Design review of a minibinder against ribosome-binding factor A

The target is ribosome-binding factor A from the unclassified Parcubacteria group: MKHRIDKINELIKRELGTIIERDFDFEGAMVTVLDAQTTKDLARATVVIAVYPFRKAEGVLTLLQARGRYLKGMVNKKINIRTFPDLVFKIDRGSANAERIDKLLDETMRPSRPA

The starting design is an 83-residue minibinder: MDRFIRELREIGRRRGVDEEIIELVVEYARRLSGLPPSIYERMYKFLAFILLNPEPTREEAEEGLRFMTRYLAVQLERERAAQ

Computed backbone of the complex, before any changes:
């Protein structure tokens, strides 16, 4: 069950990111999918998005949520599961925090360690 | 990468962006060398977007670079999983 949920999360994150970049114009904003967390019963997937500039985040959230059924259908065309979760979008605030860019980039570029 | 750097400077200078901010973005871009071409071509679009912002402040540029670093983390994770 956990292994299946992890696979669904990964596919949602990947496919939704591609679809959003391809099919949407956010009028002066850039948007990316950071994470997806699906409930064990597959009823809901919480999708965390980043928005730049942050002042446009609320408008982007409203647009994505209004298009939730469209996005659900488009992602499920790729994943193709009988019970696909409803998408709930949330805004990540990490980019708005005054975190040091050098530190963040160093951590990101560091090779992954096996679990 | 040299082409991306030249284009970023051209974009910034044409838009009248402060040279300090242009160089902040350029220095970030240089750290992306060695990444797969598909990744840093996408990163270029975001870097250019930061410079196309009317009258960008240093703080707004840094917010953009933090956004991009989060985006990069996602892209690197996806590349590793795809094998």
């Amino acid at each position: 069950m956990k292994h299946r949920i992890d696979k669904i999360n990964e596919l949602i994150k990947r496919e939704l990111g591609t679809i959003i970049e391809r099919d949407f114009d956010f009028e002066g904003a850039m948007v990316t999918v950071l994470d997806a967390q699906t409930t064990k019963d597959l009823a809901r997937a919480t999708v965390v998005i980043a928005v730049y500039p942050f002042r446009k985040a609320e408008g982007v959230l409203t647009l994505l949520q209004a298009r939730g059924r469209y996005l659900k259908g488009m992602v499920n065309k790729k994943i193709n599961i009988r019970t696909f979760p409803d998408l709930v979008f949330k805004i990540d605030r990490g980019s708005a925090n005054a975190e040091r860019i050098d530190k963040l980039l160093d951590e990101t570029m560091r090779p992954s360690r096996p679990a | 990468m040299d082409r991306f750097i030249r284009e970023l400077r051209e974009i910034g200078r044409r838009r009248g962006v402060d040279e300090e901010i242009i160089e902040l973005v350029v220095e970030y871009a240089r750290r992306l060398s060695g990444l797969p071409p598909s990744i840093y071509e996408r990163m270029y679009k975001f870097l250019a977007f930061i410079l196309l912002n009317p009258e960008p402040t240093r703080e707004e540029a840094e917010e953009g670079l933090r956004f991009m670093t989060r985006y990069l983390a996602v892209q690197l994770e996806r590349e590793r999983a795809a094998q």

All structures and binding outcomes here are computed predictions, not laboratory measurements.

When it comes to F49M/E62R, predicted binding gets worse, so the start remains the working design. Binder F49, in helix 3, lies against target G28, A29, M30 and Y52, and methionine loses Y52. In helix 4, binder position 62 trades packing on target I101 for a salt bridge to D102. The binder also shifts, and neither edit can be blamed alone.

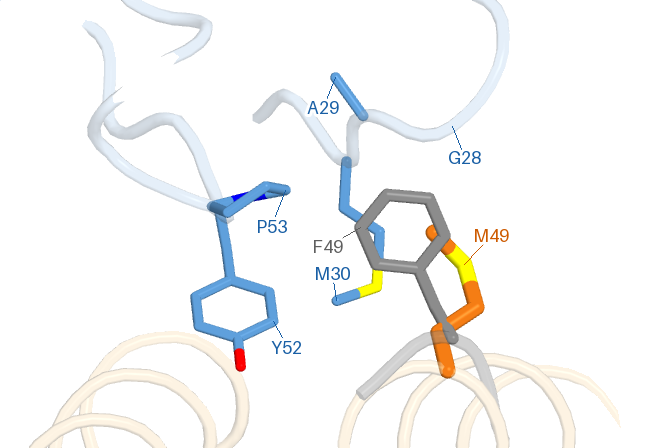
F49M beside target G28, A29, M30 and Y52, with the old side chain gray, the new one orange and target residues blue. These views use one predicted model apiece and draw its polar contacts as dashes; the text follows the consensus of the predictions, so the two can differ.

The short version for R80I: likely no change in binding, and the edit is not kept. Binder R80, late in helix 4, only grazes target R110 and S112, and isoleucine grazes S112. There appears to be little here to lose.

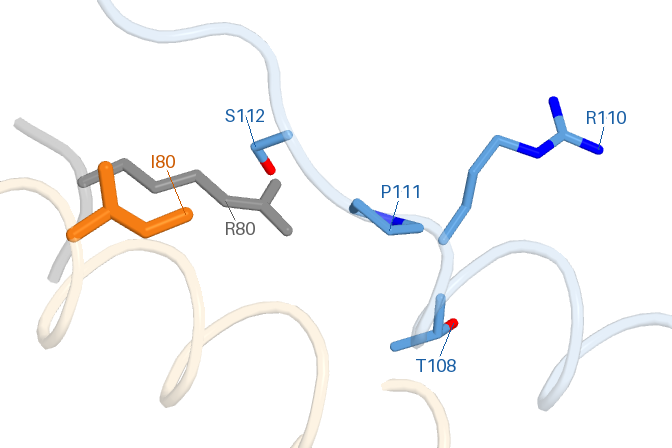
R80I with target T108, R110, P111 and S112.

According to the prediction, F46G/Y71F makes the binder far better at holding the target, and this variant becomes the working design. In binder helix 3, glycine gives up most of the packing of F46 on target M30. In helix 4, F71 keeps a ring on target T32 but lacks the hydroxyl that bonded to target E21. That glutamate now takes a hydrogen bond from binder Q75 and a salt bridge from binder R78. These may be better partners for it, or removing bulk at 46 may let the helices settle; the edits are not tested separately.

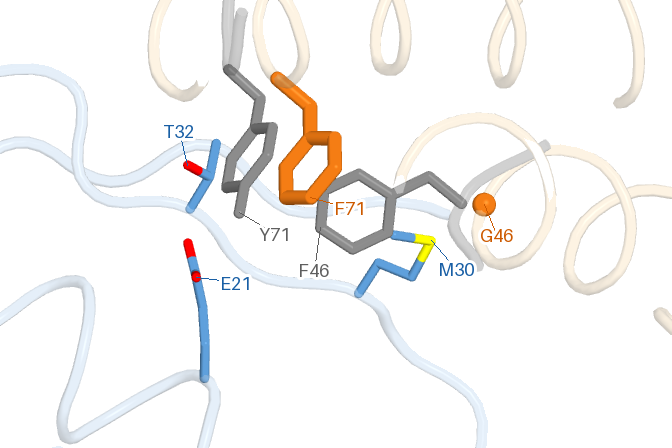
F46G and Y71F with target E21, M30 and T32.

The L72H variant is set against the working design, and its predicted binding is about the same, so leucine stays. Binder L72 touches target T108 and M109 in the starting design but has no stable contact in the working design. Histidine has none either, which may explain the tolerance.

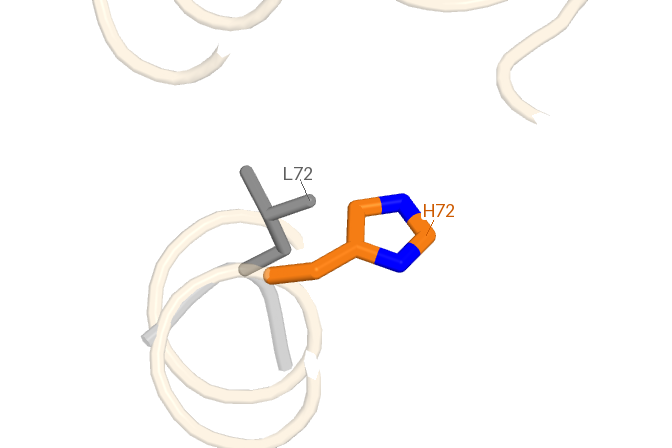
L72H, with the old binder laid onto the new pose and no target residue close enough to draw.

Predicted binding, given R70T/R80D, drops, and the pair is set aside. Threonine at binder position 70 still touches target L34 but cannot replace the arginine's salt bridge to target D92. Binder D80 loses a glancing contact with target T108, and the bridge from binder E77 to target K13 also goes. The lost charge pairs are a plausible cause, though the share of each edit is unknown.

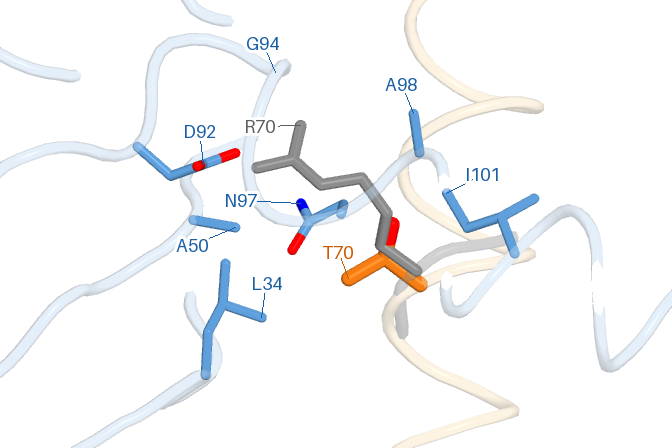
R70T among target residues including L34, D92 and G94.

Now, when it comes to A73F, modelled binding gets better, and the edit joins the working design. Binder A73, in helix 4, makes no lasting contact, whereas phenylalanine reaches T108 on a target helix. Binder R31, L65 and R66 also gain packing on target D102, I101 and S95, respectively. The ring seems to cover unused surface and steady the neighbouring interface.

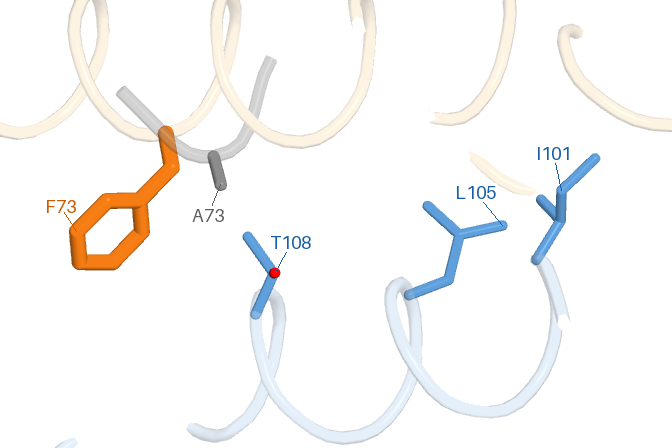
A73F with target I101, L105 and T108.

The short version for I50M: likely worse binding, so I50 stays. Both side chains rest on target Y52 from binder helix 3, but the pose moves and binder Y28, in helix 2, leaves target I101 and L105. Branched isoleucine may fix the binder's position better than flexible methionine does.

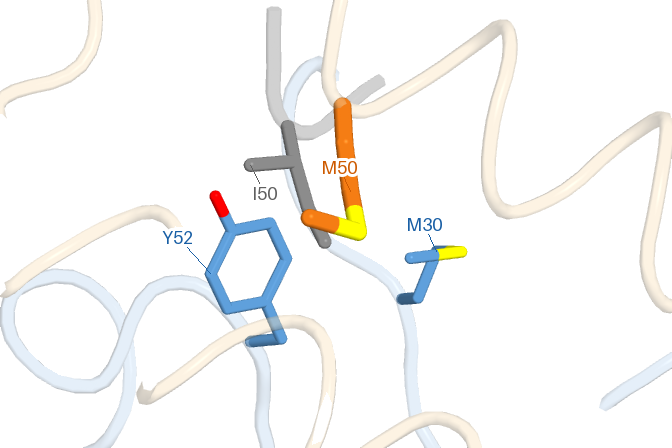
I50M with target M30 and Y52.

According to the prediction, R66G/E77P makes the binder far worse at holding the target, and neither edit is kept. Binder R66 hydrogen-bonds to the backbone of target S95 and N97 and lies along A98, E99 and L104; glycine does none of this. Proline removes the salt bridge from binder E77 to target K13, and the binder shifts. Both new residues tend to destabilize helices, so damage to helix 4 may add to the lost contacts.

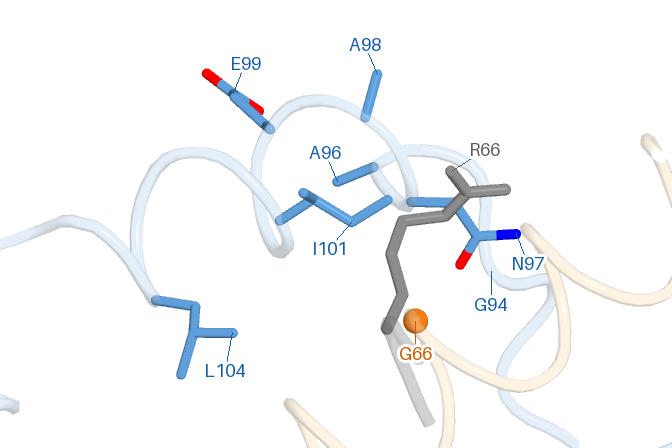
R66G among target residues including N97, A98, E99 and L104.

Set against the working design, the M68I variant is computed to have inferior binding and is dropped. Binder M68, in helix 4, only brushes target M30, while isoleucine packs against it, so the local contact does not explain the result. Binder R66 and R70 lose packing on target S95 and G94, perhaps because a beta-branched residue sits less comfortably in this helix.

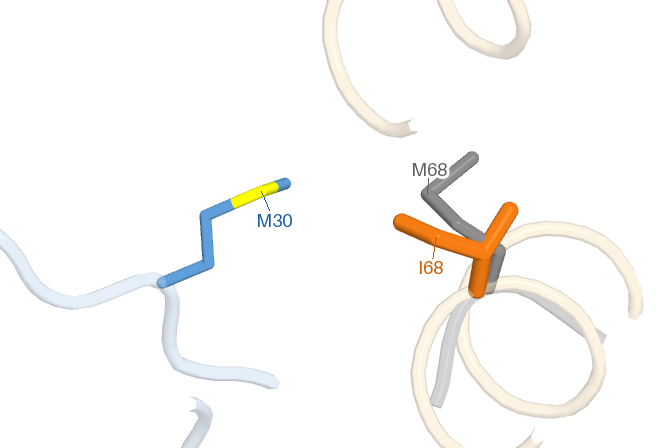
M68I with target M30.

Predicted binding, given F73E, drops steeply, and F73 stays. Glutamate loses the ring's contact with target T108, and binder R66 loses its hold on target S95. Together with the alanine result, this suggests that the site rewards a large nonpolar side chain and suits a charged one poorly.

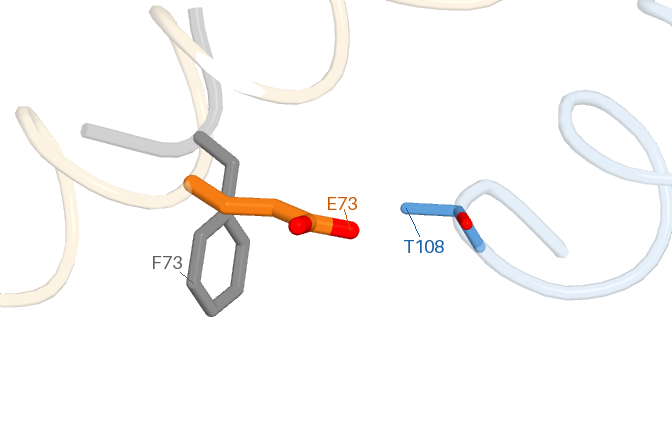
F73E with target T108.

When it comes to F49R, computed binding gets worse, and the edit is discarded. Arginine keeps target M30 but gives up G28, A29 and Y52, and a new hydrogen bond from binder N53 to target Y52 does not compensate. Methionine also loses Y52 from this position, so a flat aromatic ring probably spans the patch best.

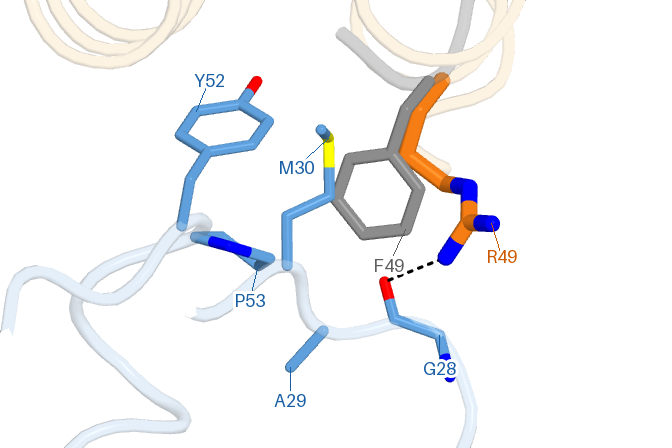
F49R with target G28, A29, M30 and Y52.

The short version for F67L: likely far worse binding, so F67 remains. From helix 4, binder F67 covers the target's strand residues M30, V31, T32, A50, V51 and Y52. Leucine reaches only A50, and the binder moves. Hydrophobicity alone appears insufficient without the breadth of the ring.

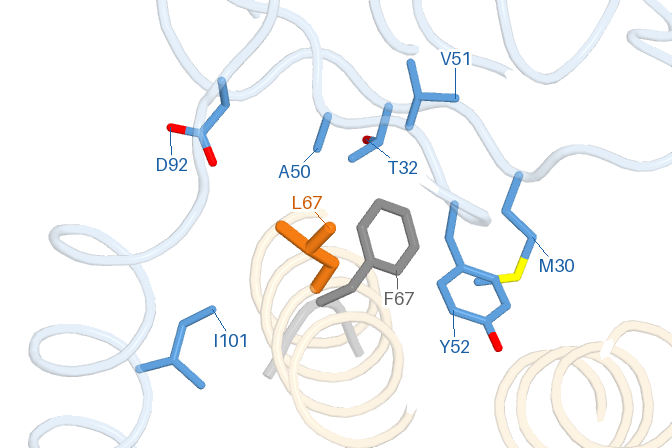
F67L among target residues including M30, T32, A50, V51 and Y52.

According to the prediction, A61V makes the binder worse at holding the target, and it is not adopted. Binder A61, early in helix 4, just skims target Y52, and valine has no stable contact, so the direct contacts explain little. The extra bulk may act indirectly, since binder R66 loses target S95 and binder R31 loses packing on target D102.

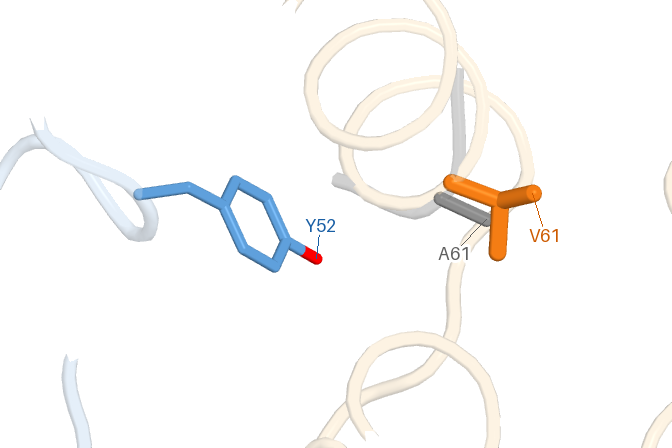
A61V with target Y52.

The E63D variant is set against the working design, and its predicted binding is inferior, so it is passed over. Binder E63, in helix 4, lies against target Y52, F54 and S95 and hydrogen-bonds to the F54 backbone. Aspartate has the same charge but is a methylene shorter; it scarcely reaches Y52, and the pose changes. Reach seems to matter here, beyond charge.

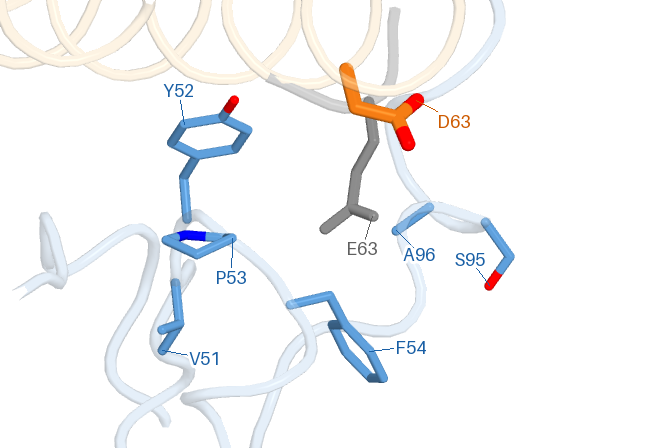
E63D among target residues including Y52, F54 and S95.

Modelled binding, given E63D/Q75N, drops, leaving the working design unchanged. Binder D63 packs on target Y52 this time but again lacks the F54 backbone bond, and the binder shifts. The shorter amide at binder position 75 loses its hydrogen bond to target E21. Because E63D is unfavorable alone, the cost of Q75N is uncertain.

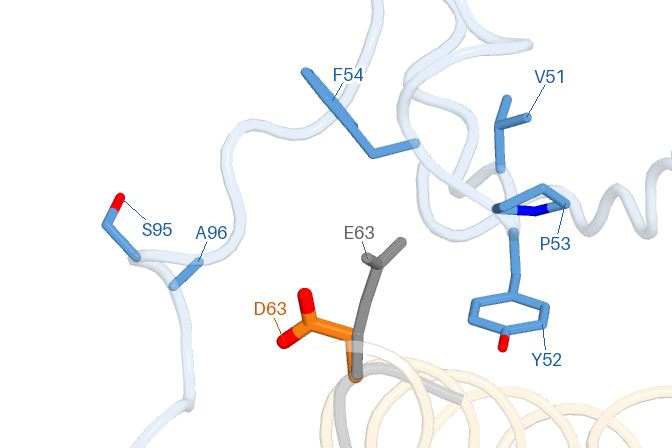
E63D in the E63D/Q75N variant, with target Y52, P53, F54 and S95.

Now, when it comes to I50F/F71D, predicted binding gets far worse, and both edits are left behind. Binder F50 still rests on target Y52, while binder D71 touches target T32 and adds a hydrogen bond to it. Replacing a ring with a carboxylate near target E21 could bring repulsion and a cost for shedding water. Position 50 is also sensitive to change, however, so either edit may contribute.

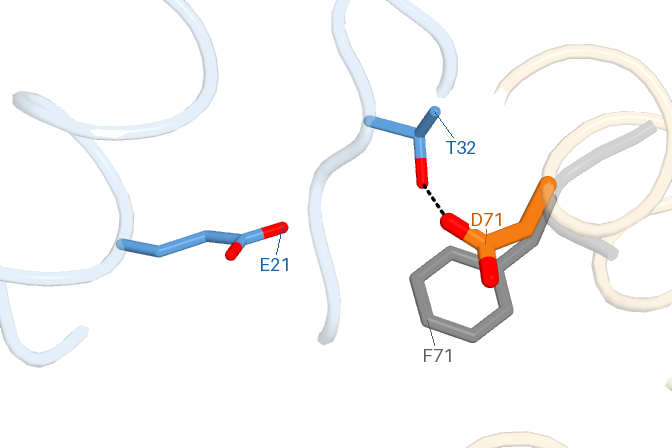
F71D with target E21 and T32.

The short version for E63W: likely worse binding, and it is not carried forward. Tryptophan keeps target Y52 and F54, adds R93 and G94, and bonds to the backbone of V51 instead of F54. Meanwhile binder R66 loses its bonds to the target S95 and N97 backbone, and binder E60 loses its backbone bond to target Y52. The large ring appears to gain contact at its neighbours' expense.

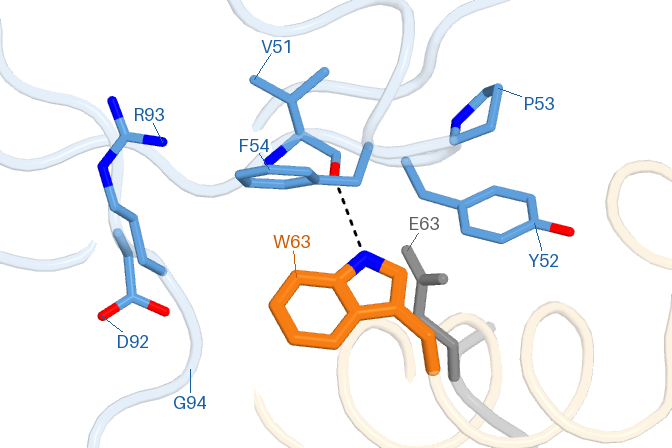
E63W among target residues including V51, Y52, F54, R93 and G94.

According to the prediction, E63G makes the binder worse at holding the target, so E63 stays. Glycine retains only a faint contact with target Y52, and binder R66 loses its bond to the target N97 backbone. Every replacement at 63 forfeits the bond to the target F54 backbone, which suggests that it matters.

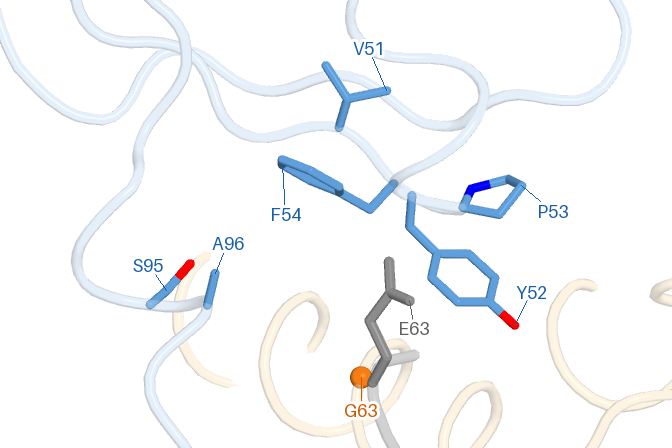
E63G among target residues including Y52, F54 and S95.

The best design overall carries F46G/Y71F/A73F and is predicted to bind far better than the start, with a confidently modelled interface: MDRFIRELREIGRRRGVDEEIIELVVEYARRLSGLPPSIYERMYKGLAFILLNPEPTREEAEEGLRFMTRFLFVQLERERAAQ

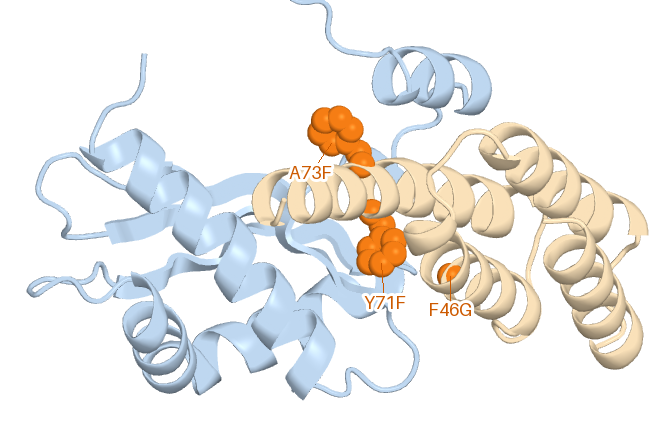
The final complex, with the target pale blue, the binder pale orange and side chains that differ from the start as orange spheres.

The predictions favor a binder whose helix 4 presents aromatic rings: F67 across the target's strands, F71 on target T32 and F73 on target T108. The evidence is direct for F67 and F73, while F71 is favored only in combination with G46. In helix 3, they favor F49 over the target patch from G28 to M30 and Y52, with branched I50 also on Y52. Binder Y28 and L65 add packing on target I101, though neither is tested.

Around this core, the predictions favor long polar side chains. Binder E63 reaches the target F54 backbone and is the best supported of these. Binder R66 bonds to the target S95 and N97 backbone, R70 pairs with target D92, E77 with target K13, and Q75 and R78 with target E21, although no variant isolates any of them. Binder positions 72 and 80 tolerate the single edits tried. The predictions argue against shrinking F67, placing charge at 49, 73 or probably 71, replacing E63 with a shorter or bulkier residue, adding beta branches at 61 or 68, and putting glycine or proline on the contact face of helix 4.